Nanobody design against a gammaproteobacterial HTH lysR-type domain-containing protein

Target sequence: MFLHGIEIKILTTKKQLEFLKLIVRDLETIDFRTLSIFVTTCRLMSLTRCADEMSLPKSTVSKAISKLEEHLQTRLLERSTRSIQMTEAGQVILGRAHKS

Starting nanobody (VHH), numbered sequentially along the chain: QVQLVESGGGSVQAGGSLRLSCAASGSTSRLRVLGWFRQAPGKEREGVAALFKRGSITYYADSVKGRFTVSLDNAKNTVYLQMNSLKPEDTALYYCAAARLGYLNLLPEKHYDYWGQGTQVTVSA

This is the structural model for those sequences.
Amino acid sequence: MFLHGIEIKILTTKKQLEFLKLIVRDLETIDFRTLSIFVTTCRLMSLTRCADEMSLPKSTVSKAISKLEEHLQTRLLERSTRSIQMTEAGQVILGRAHKS
Amino acid sequence: QVQLVESGGGSVQAGGSLRLSCAASGSTSRLRVLGWFRQAPGKEREGVAALFKRGSITYYADSVKGRFTVSLDNAKNTVYLQMNSLKPEDTALYYCAAARLGYLNLLPEKHYDYWGQGTQVTVSA
């Protein structure tokens, strides 16, 4: 299974499911602004466009995403020189944030 | 700073076993991914195994799946690579690596922040 040049394996093991549950629980303790920045970045697939839309410096957008990744102890986005892509954890977080 | 020191390399006949150790010291509390890489002569370094501390999730290269096991002793800050059913093609310099953050996969080497100096494994026919 592929997403924007990164092969993403479907998570099917009990340990992988338990890991995702821990991420979802930790999400409940992050501030809404940090989460909003992540959601907007994913919708636009661009830190620059997110920064423009929210009237924030790009560095502020980048720091918020890093804060979220550190809080969850995993990468949510993978940046290449040409694109930004969500990891499996990023997809789960985006889905959960949409239900909120 | 983090320092990683590998040990346990050596020579063994095909079909044999070795256990590599990687002792981590320094500011290790934020290391979340521990990995093993290897480089055979004339080849590029390749990922062998990765362990994500959160959830104790492991990944392996297809060439070693079922034969190698990565594990962590948190009390000793030591990661192990148990290598069973060794083959001559497993001959390589083995490196321990650590990352502060990763994603659920066998991470490419660019994501690892800290590296050991390597320990040699030689498997004779």
């Amino acid at each position: 299974m592929f997403l924007h040049g990164i092969e993403i394996k479907i998570l099917t093991t009990k340990k992988q499911l338990e890991f995702l549950k821990l991420i979802v629980r930790d999400l409940e303790t992050i501030d809404f602004r940090t989460l909003s920045i992540f959601v907007t970045t994913c919708r636009l697939m661009s830190l620059t466009r997110c920064a423009d839309e929210m009237s924030l410096p790009k560095s502020t957008v980048s720091k918020a995403i890093s804060k979220l990744e550190e809080h969850l102890q995993t990468r949510l986005l993978e940046r290449s020189t040409r694109s930004i892509q969500m990891t499996e954890a990023g997809q789960v977080i985006l889905g959960r944030a949409h239900k909120s | 700073q983090v320092q990683l020191v590998e040990s346990g390399g050596g020579s063994v006949q095909a079909g044999g076993s070795l256990r590599l150790s990687c002792a981590a010291s320094g500011s290790t509390s934020r290391l979340r991914v521990l990995g093993w890489f290897r480089q055979a002569p004339g080849k590029e370094r390749e990922g062998v195994a990765a362990l994500f501390k959160r959830g104790s999730i492991t990944y392996y290269a297809d060439s070693v799946k079922g034969r190698f096991t990565v594990s962590l002793d948190n009390a000793k800050n030591t990661v192990y690579l148990q290598m069973n059913s060794l083959k001559p093609e497993d001959t390589a310099l083995y490196y321990c690596a650590a990352a502060r953050l990763g994603y659920l996969n066998l991470l490419p080497e660019k994501h690892y922040d800290y590296w050991g100096q390597g320990t040699q494994v030689t498997v004779s026919a």

All structures and changes in binding described here were computed, and none was confirmed by measurement.

1. The first candidate, S56D/L101F/L104G, was a large setback for predicted binding against the starting design, which served as the baseline. In the binder's CDR2, the S56 backbone had hydrogen-bonded to target K15. In CDR3, L101 had rested against target E69, Q73, T74 and R75, and L104 against target F19. The candidate could not be placed reliably on the target. A bulkier ring at 101 or the loss of the leucine at 104 may have hurt, but no single substitution could be blamed.

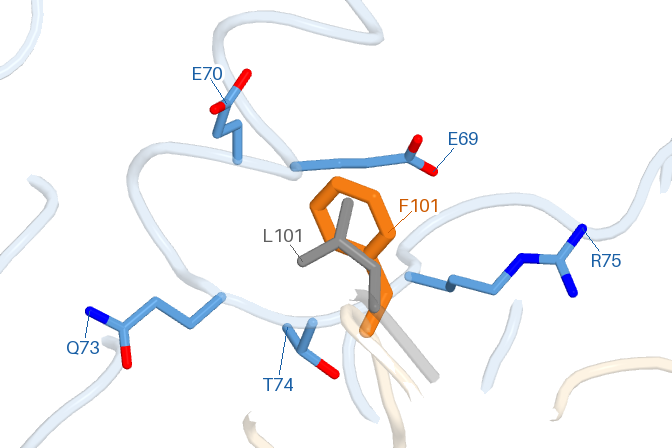
L101F beside target E69, E70, Q73, T74 and R75, with the old side chain in gray, the new one in orange and target residues in blue. Each close-up shows one of several predicted models, with close polar atoms joined by dashes; some don't hold up in repeat predictions, and the text doesn't count them.

2. In this binder, R54V sharply reduced predicted binding. The CDR2 arginine had formed a salt bridge with target D26 and a hydrogen bond to the backbone of target L72, while lying against target F19, L22 and Q73. Valine has neither the reach nor the charged tip for that arrangement, which probably explained why no dependable complex emerged.

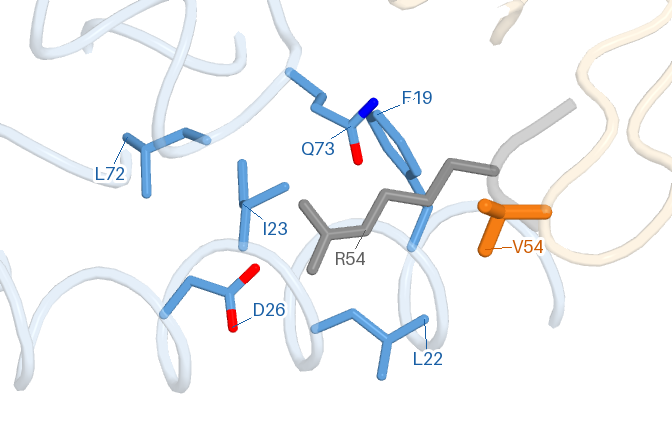
R54V with target F19, L22, D26, L72 and Q73.

3. With R30K/G55S/L101I, the binder was expected to hold the target far less strongly. R30 in CDR1 had formed a salt bridge with target E70, G55 in CDR2 had only grazed target K15, and L101 had covered target E69 and the Q73 to R75 loop. Lysine kept the charge and isoleucine the hydrophobicity, yet the binding mode became uncertain. Side-chain shape may have mattered, as may the backbone freedom of glycine, but these effects were not separated.

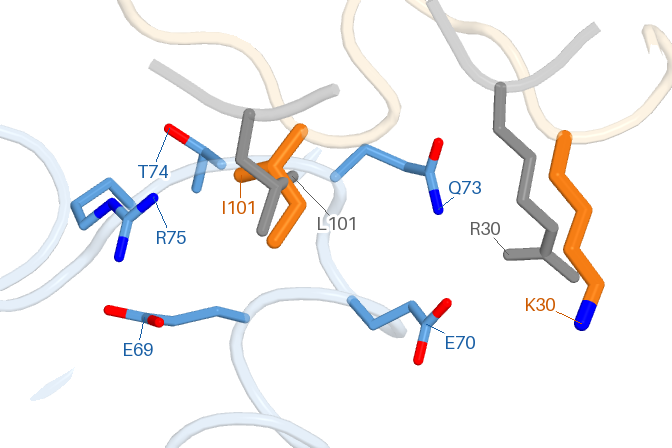
L101I and R30K with target E69, E70, Q73, T74 and R75.

4. Relative to the baseline, R54M greatly weakened the modelled association, leaving no trustworthy placement. Methionine is long and flexible enough to mimic the aliphatic part of arginine, but it cannot form a salt bridge with target D26 or donate a side-chain hydrogen bond to target L72. Together with the valine result, this suggested that hydrophobic contact alone was insufficient here.

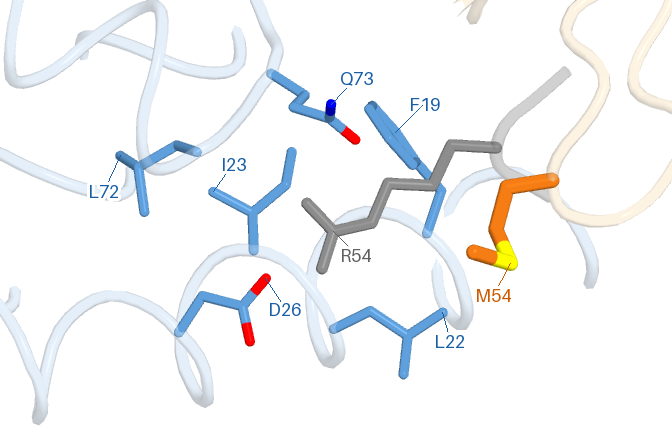
R54M with target F19, L22, D26, L72 and Q73.

5. Given I57L/L101Y/L104M, the expected binding was much diminished. I57 in CDR2 had leaned on target K15 and F19, binder L104 had shared that same F19, and binder L101 had lain along the target's Q73 to R75 loop. The new structure was too uncertain to interpret. Reshaping the partners of F19 and putting a ring at 101 were both plausible causes.

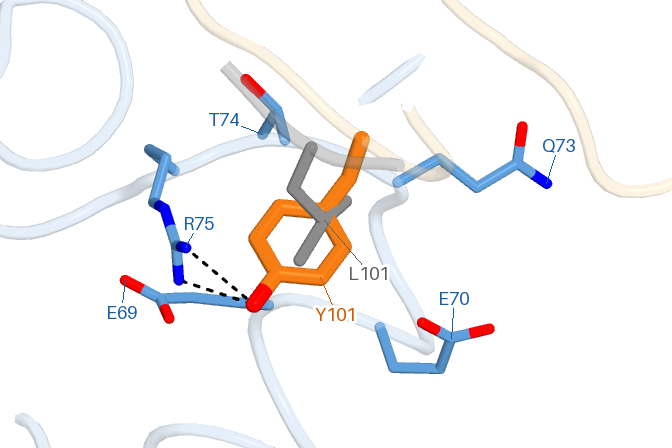
L101Y with target E69, E70, Q73, T74 and R75.

6. Introducing Y59K into CDR2 raised the predicted affinity. The tyrosine had hydrogen-bonded to target Q16, whereas the lysine made no lasting contact. Elsewhere, binder F52 settled against target F19 and Q73, and binder R32 gained a hydrogen bond to Q73. Binder R54 came away from F19 and Q73, and the S56 backbone lost its bond to target K15. The benefit therefore seemed indirect, perhaps arising from a resettling of the interface. This candidate became the baseline.

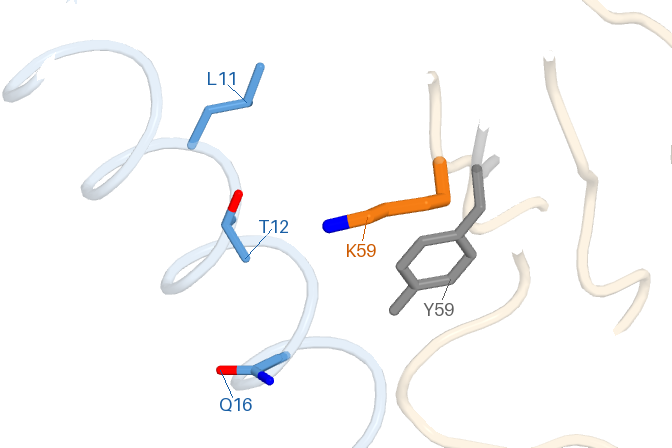
Y59K with target L11, T12 and Q16.

7. R32S/Y103I/L104P amounted to a major predicted setback. In the baseline, R32 in CDR1 had formed a salt bridge with target E70 and a hydrogen bond with target Q73. Y103 in CDR3 had lain against target R75, E78 and T87, hydrogen-bonding to E78, and binder L104 had touched target F19, L20, E88 and A89. The substitutions removed a charge and a hydroxyl-bearing ring and constrained the backbone, any of which could have left the candidate without a clear binding mode.

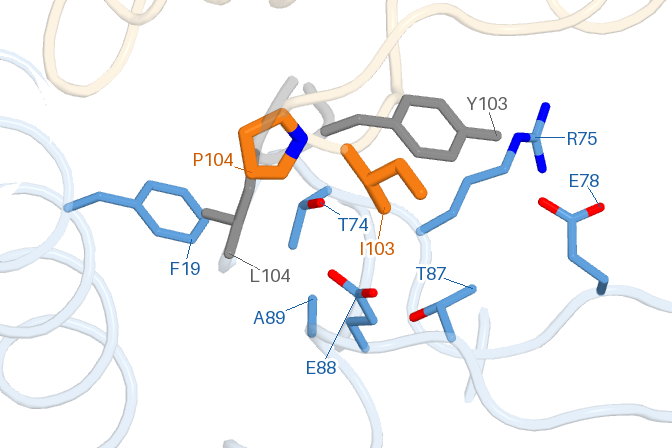
Y103I and L104P with target F19, R75, E78, T87, E88 and A89.

8. L101D steeply reduced the binder's computed binding, and its position on the target became unreliable. The leucine had fitted against target E69, Q73, T74 and R75, polar residues whose carbon atoms still offer a surface for a hydrophobic side chain. Aspartate would cover less of that surface and bring a negative charge near target E69 and E70, both likely penalties.

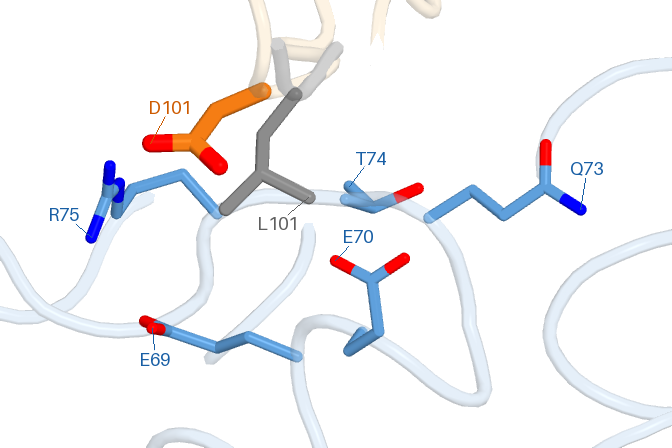
L101D, laid onto the earlier design's pose, with target E69, E70, Q73, T74 and R75.

9. Carrying S56G, the binder was predicted to bind far less strongly. This CDR2 serine had no persistent contact with the target in the baseline, and the candidate gave no credible complex. The contacts did not explain the result.

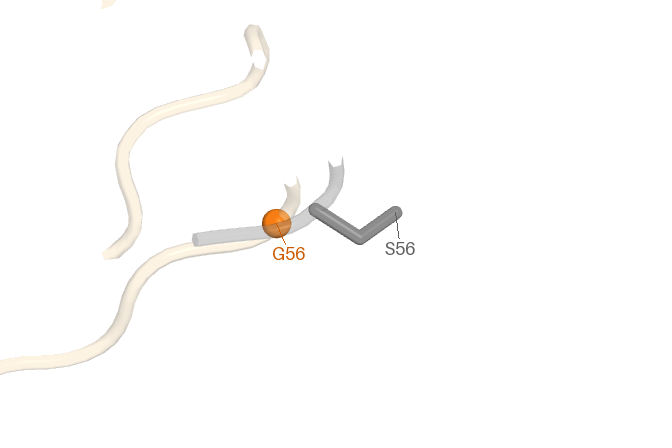
S56G, with no target residue close enough to be drawn.

10. Compared with the baseline, G102E greatly weakened the predicted association. The CDR3 glycine had made main-chain hydrogen bonds with the backbone of target Q73 and R75, holding the two loops close together. No reliable arrangement was found with glutamate, whose long, charged side chain was probably hard to accommodate there.

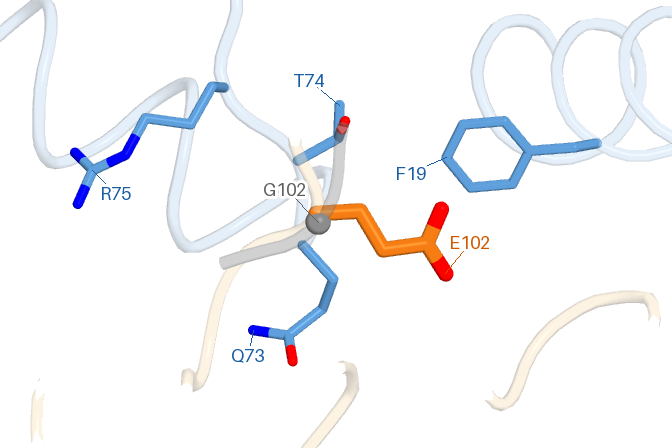
G102E with target F19, Q73, T74 and R75.

11. For R54H/G102S/Y103V, the prediction was severely diminished binding. Binder R54 had bonded to target D26 and the backbone of target L22 and L72, despite the like charge of target R25 nearby. Binder G102 had paired with the target backbone, and Y103 had hydrogen-bonded to target E78. Histidine is shorter than arginine and mostly neutral, and valine lacks tyrosine's ring and hydroxyl. With the complex poorly defined, these likely losses could not be told apart from any effect of the serine.

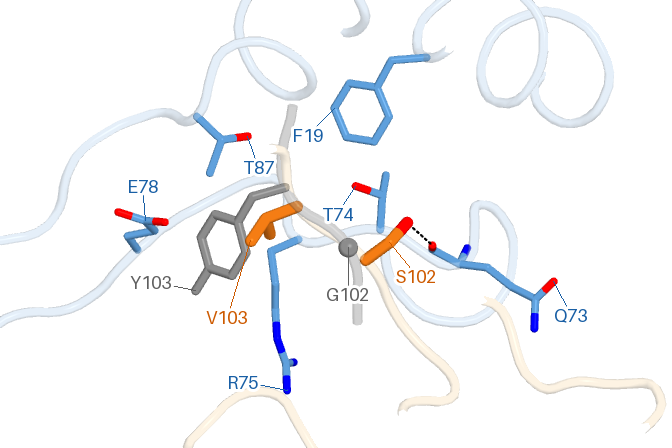
G102S and Y103V with target F19, Q73, T74, R75, E78 and T87.

12. Introducing S56G/G102A/P108A greatly raised the predicted affinity. Binder A102 kept the main-chain hydrogen bonds with target Q73 and R75 and added contact with target F19. Positions 56 in CDR2 and 108 in CDR3 had no stable contact before or after. Binder R32 lost its hydrogen bond to Q73, and I57 drew away from target K15. A methyl group meeting the F19 ring was an attractive explanation, especially as S56G alone had fared badly, but P108A or a combined effect on loop shape could also have contributed. All three substitutions entered the baseline.

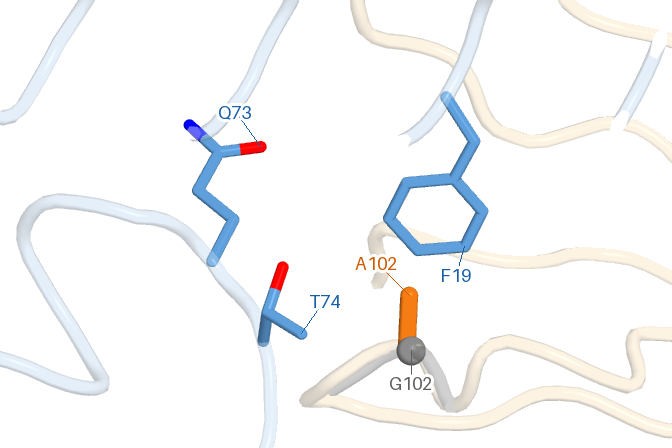
G102A with target F19, Q73 and T74.

13. A102Q was a large setback in the predictions. The alanine had touched target F19 while its backbone paired with target Q73 and R75, but the glutamine candidate found no convincing fit. Since glutamine is uncharged and fared poorly like glutamate, size seemed a likelier problem at this position than charge alone.

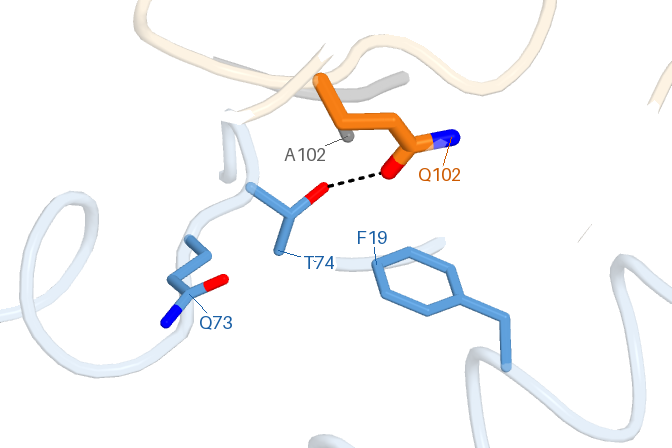
A102Q with target F19, Q73 and T74.

14. In this binder, R54A heavily reduced modelled binding and left the docking in doubt. The arginine had still rested on target L22 and formed its salt bridge with target D26. Cutting it back to a methyl group presumably forfeited both, and the improved baseline did not make it dispensable.

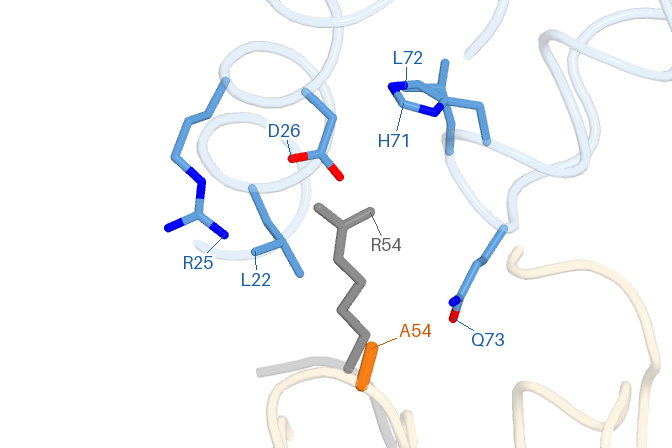
R54A, laid onto the earlier design's pose, with target L22, R25, D26, L72 and Q73.

15. With L101P, the binder was expected to engage the target much less strongly. The leucine had spanned target E69, E70, Q73, T74 and R75, whereas the proline's contacts could not be established. Proline offers less reach and restricts the main chain, so it may also have disturbed the backbone pairing of the binder's neighbouring A102.

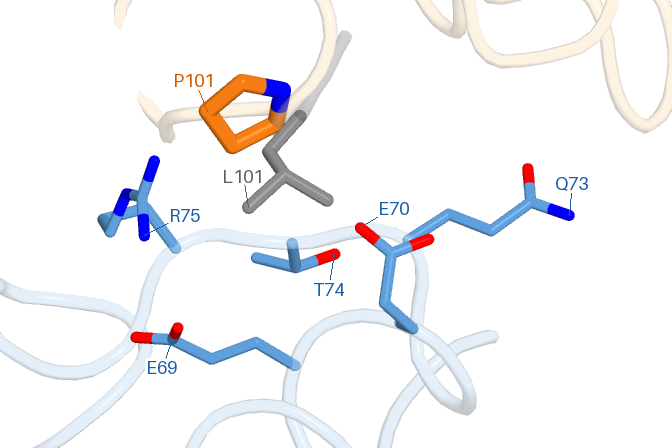
L101P, laid onto the earlier design's pose, with target E69, E70, Q73, T74 and R75.

16. Against the baseline, Y103R weakened the computed association. The tyrosine had covered target R75, E78 and T87 and hydrogen-bonded to E78. Arginine formed a salt bridge with E78 and still touched R75, but it lost T87 and placed its positive charge close to that of R75. Binder I57 also gained contact with target L22. Repulsion and the loss of the ring apparently outweighed these gains.

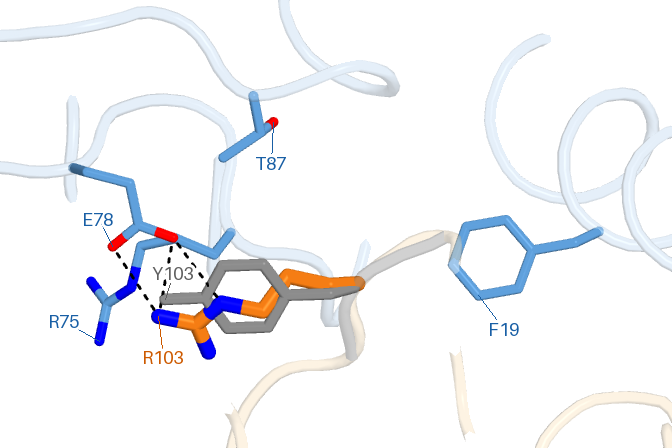
Y103R with target F19, R75, E78 and T87.

17. Given K59F, predicted binding improved. Where the lysine had made no sustained contact, phenylalanine lay against K15 and Q16 on a target helix, and the backbone of binder L104 gained a hydrogen bond to Q16. The ring probably supplied a useful surface for the aliphatic portions of those polar side chains. It was never compared directly with the original tyrosine in the same background. K59F was carried into the baseline.

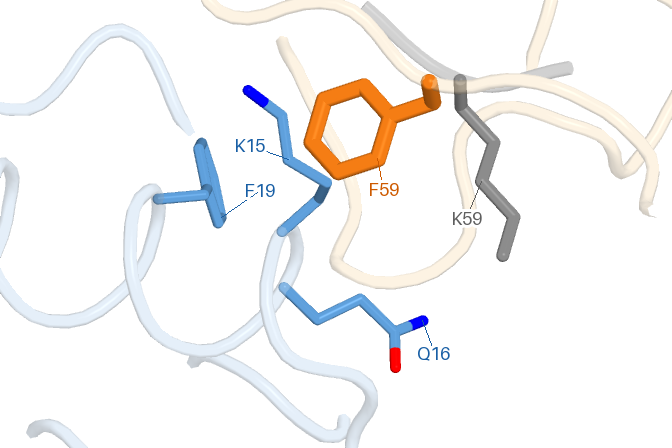
K59F with target K15, Q16 and F19.

18. Introducing I57L/A102W/Y103H sharply lowered the predicted affinity. Binder position 57 kept target F19 and exchanged target E18 for L22. W102 reached target F19, I23, Q73, T74 and A89 and made new hydrogen bonds, but lost the main-chain pairing with target R75. H103 retained none of the tyrosine's contacts. Binder R32 traded its salt bridge with target E70 for a hydrogen bond to Q73, while binder F52 and L101 lost target Q73 and E69 respectively. The tryptophan may have gained its contacts by displacing its neighbours, although its effect was not isolated.

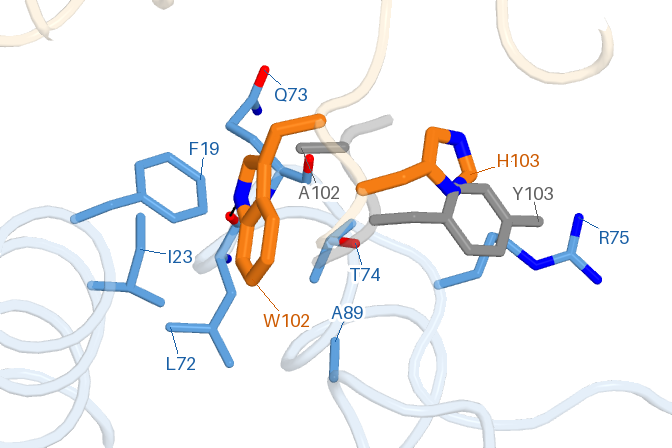
A102W and Y103H with target F19, I23, L72, Q73, T74, R75 and A89.

19. A102P was a severe setback for predicted binding. Proline kept the main-chain bond with target R75 and gained a backbone hydrogen bond to target T74, but lost alanine's contact with target F19 and its pairing with target Q73. Proline has no backbone NH to donate, a likely reason for the missing bond. Binder R100 also came near the like-charged target R75, binder F52 left target L22, and binder I57 regained target K15.

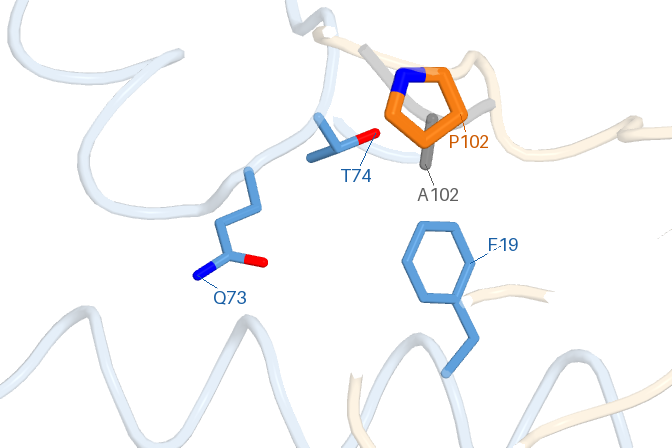
A102P with target F19, Q73 and T74.

The best design was candidate 17, which carried S56G/Y59F/G102A/P108A relative to the start. It was predicted to bind far better than the starting nanobody, and its interface was modelled with confidence.

Final sequence: QVQLVESGGGSVQAGGSLRLSCAASGSTSRLRVLGWFRQAPGKEREGVAALFKRGGITFYADSVKGRFTVSLDNAKNTVYLQMNSLKPEDTALYYCAAARLAYLNLLAEKHYDYWGQGTQVTVSA

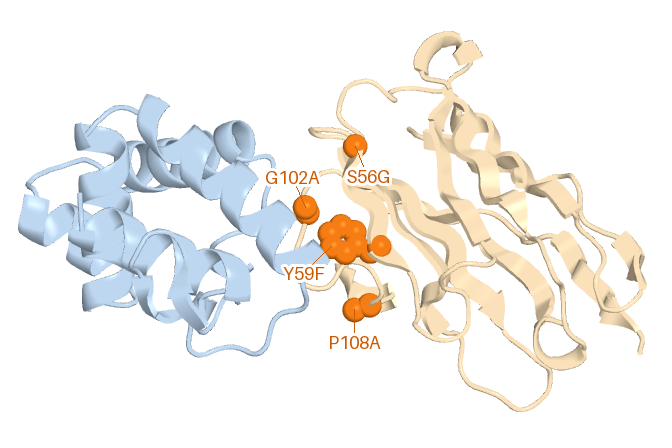
The final complex, with the target in pale blue, the binder in pale orange and the side chains that differ from the start as orange spheres.

The predictions favored a binder that surrounded target F19 with hydrophobic side chains, here F52, I57, A102 and L104, while pairing its CDR3 backbone with target Q73 and R75. Within CDR3, they favored leucine at 101 along the target loop, a small residue with a free backbone NH at 102, and tyrosine at 103 to cover target R75 and T87 and hydrogen-bond to target E78. In CDR2, they favored arginine at 54, opposite target D26, and phenylalanine at 59, against target K15 and Q16. Binder R30 and R32 formed salt bridges with target E70, although these, like I57 and L104, were only changed alongside other positions, and F52 was never varied.

The substitutions to avoid, by these predictions, were replacement of binder R54, aspartate or proline at 101, long side chains or proline at 102, and arginine at 103 beside target R75. Glycine at binder position 56 was favored only in the company of G102A/P108A, so those three are best kept together.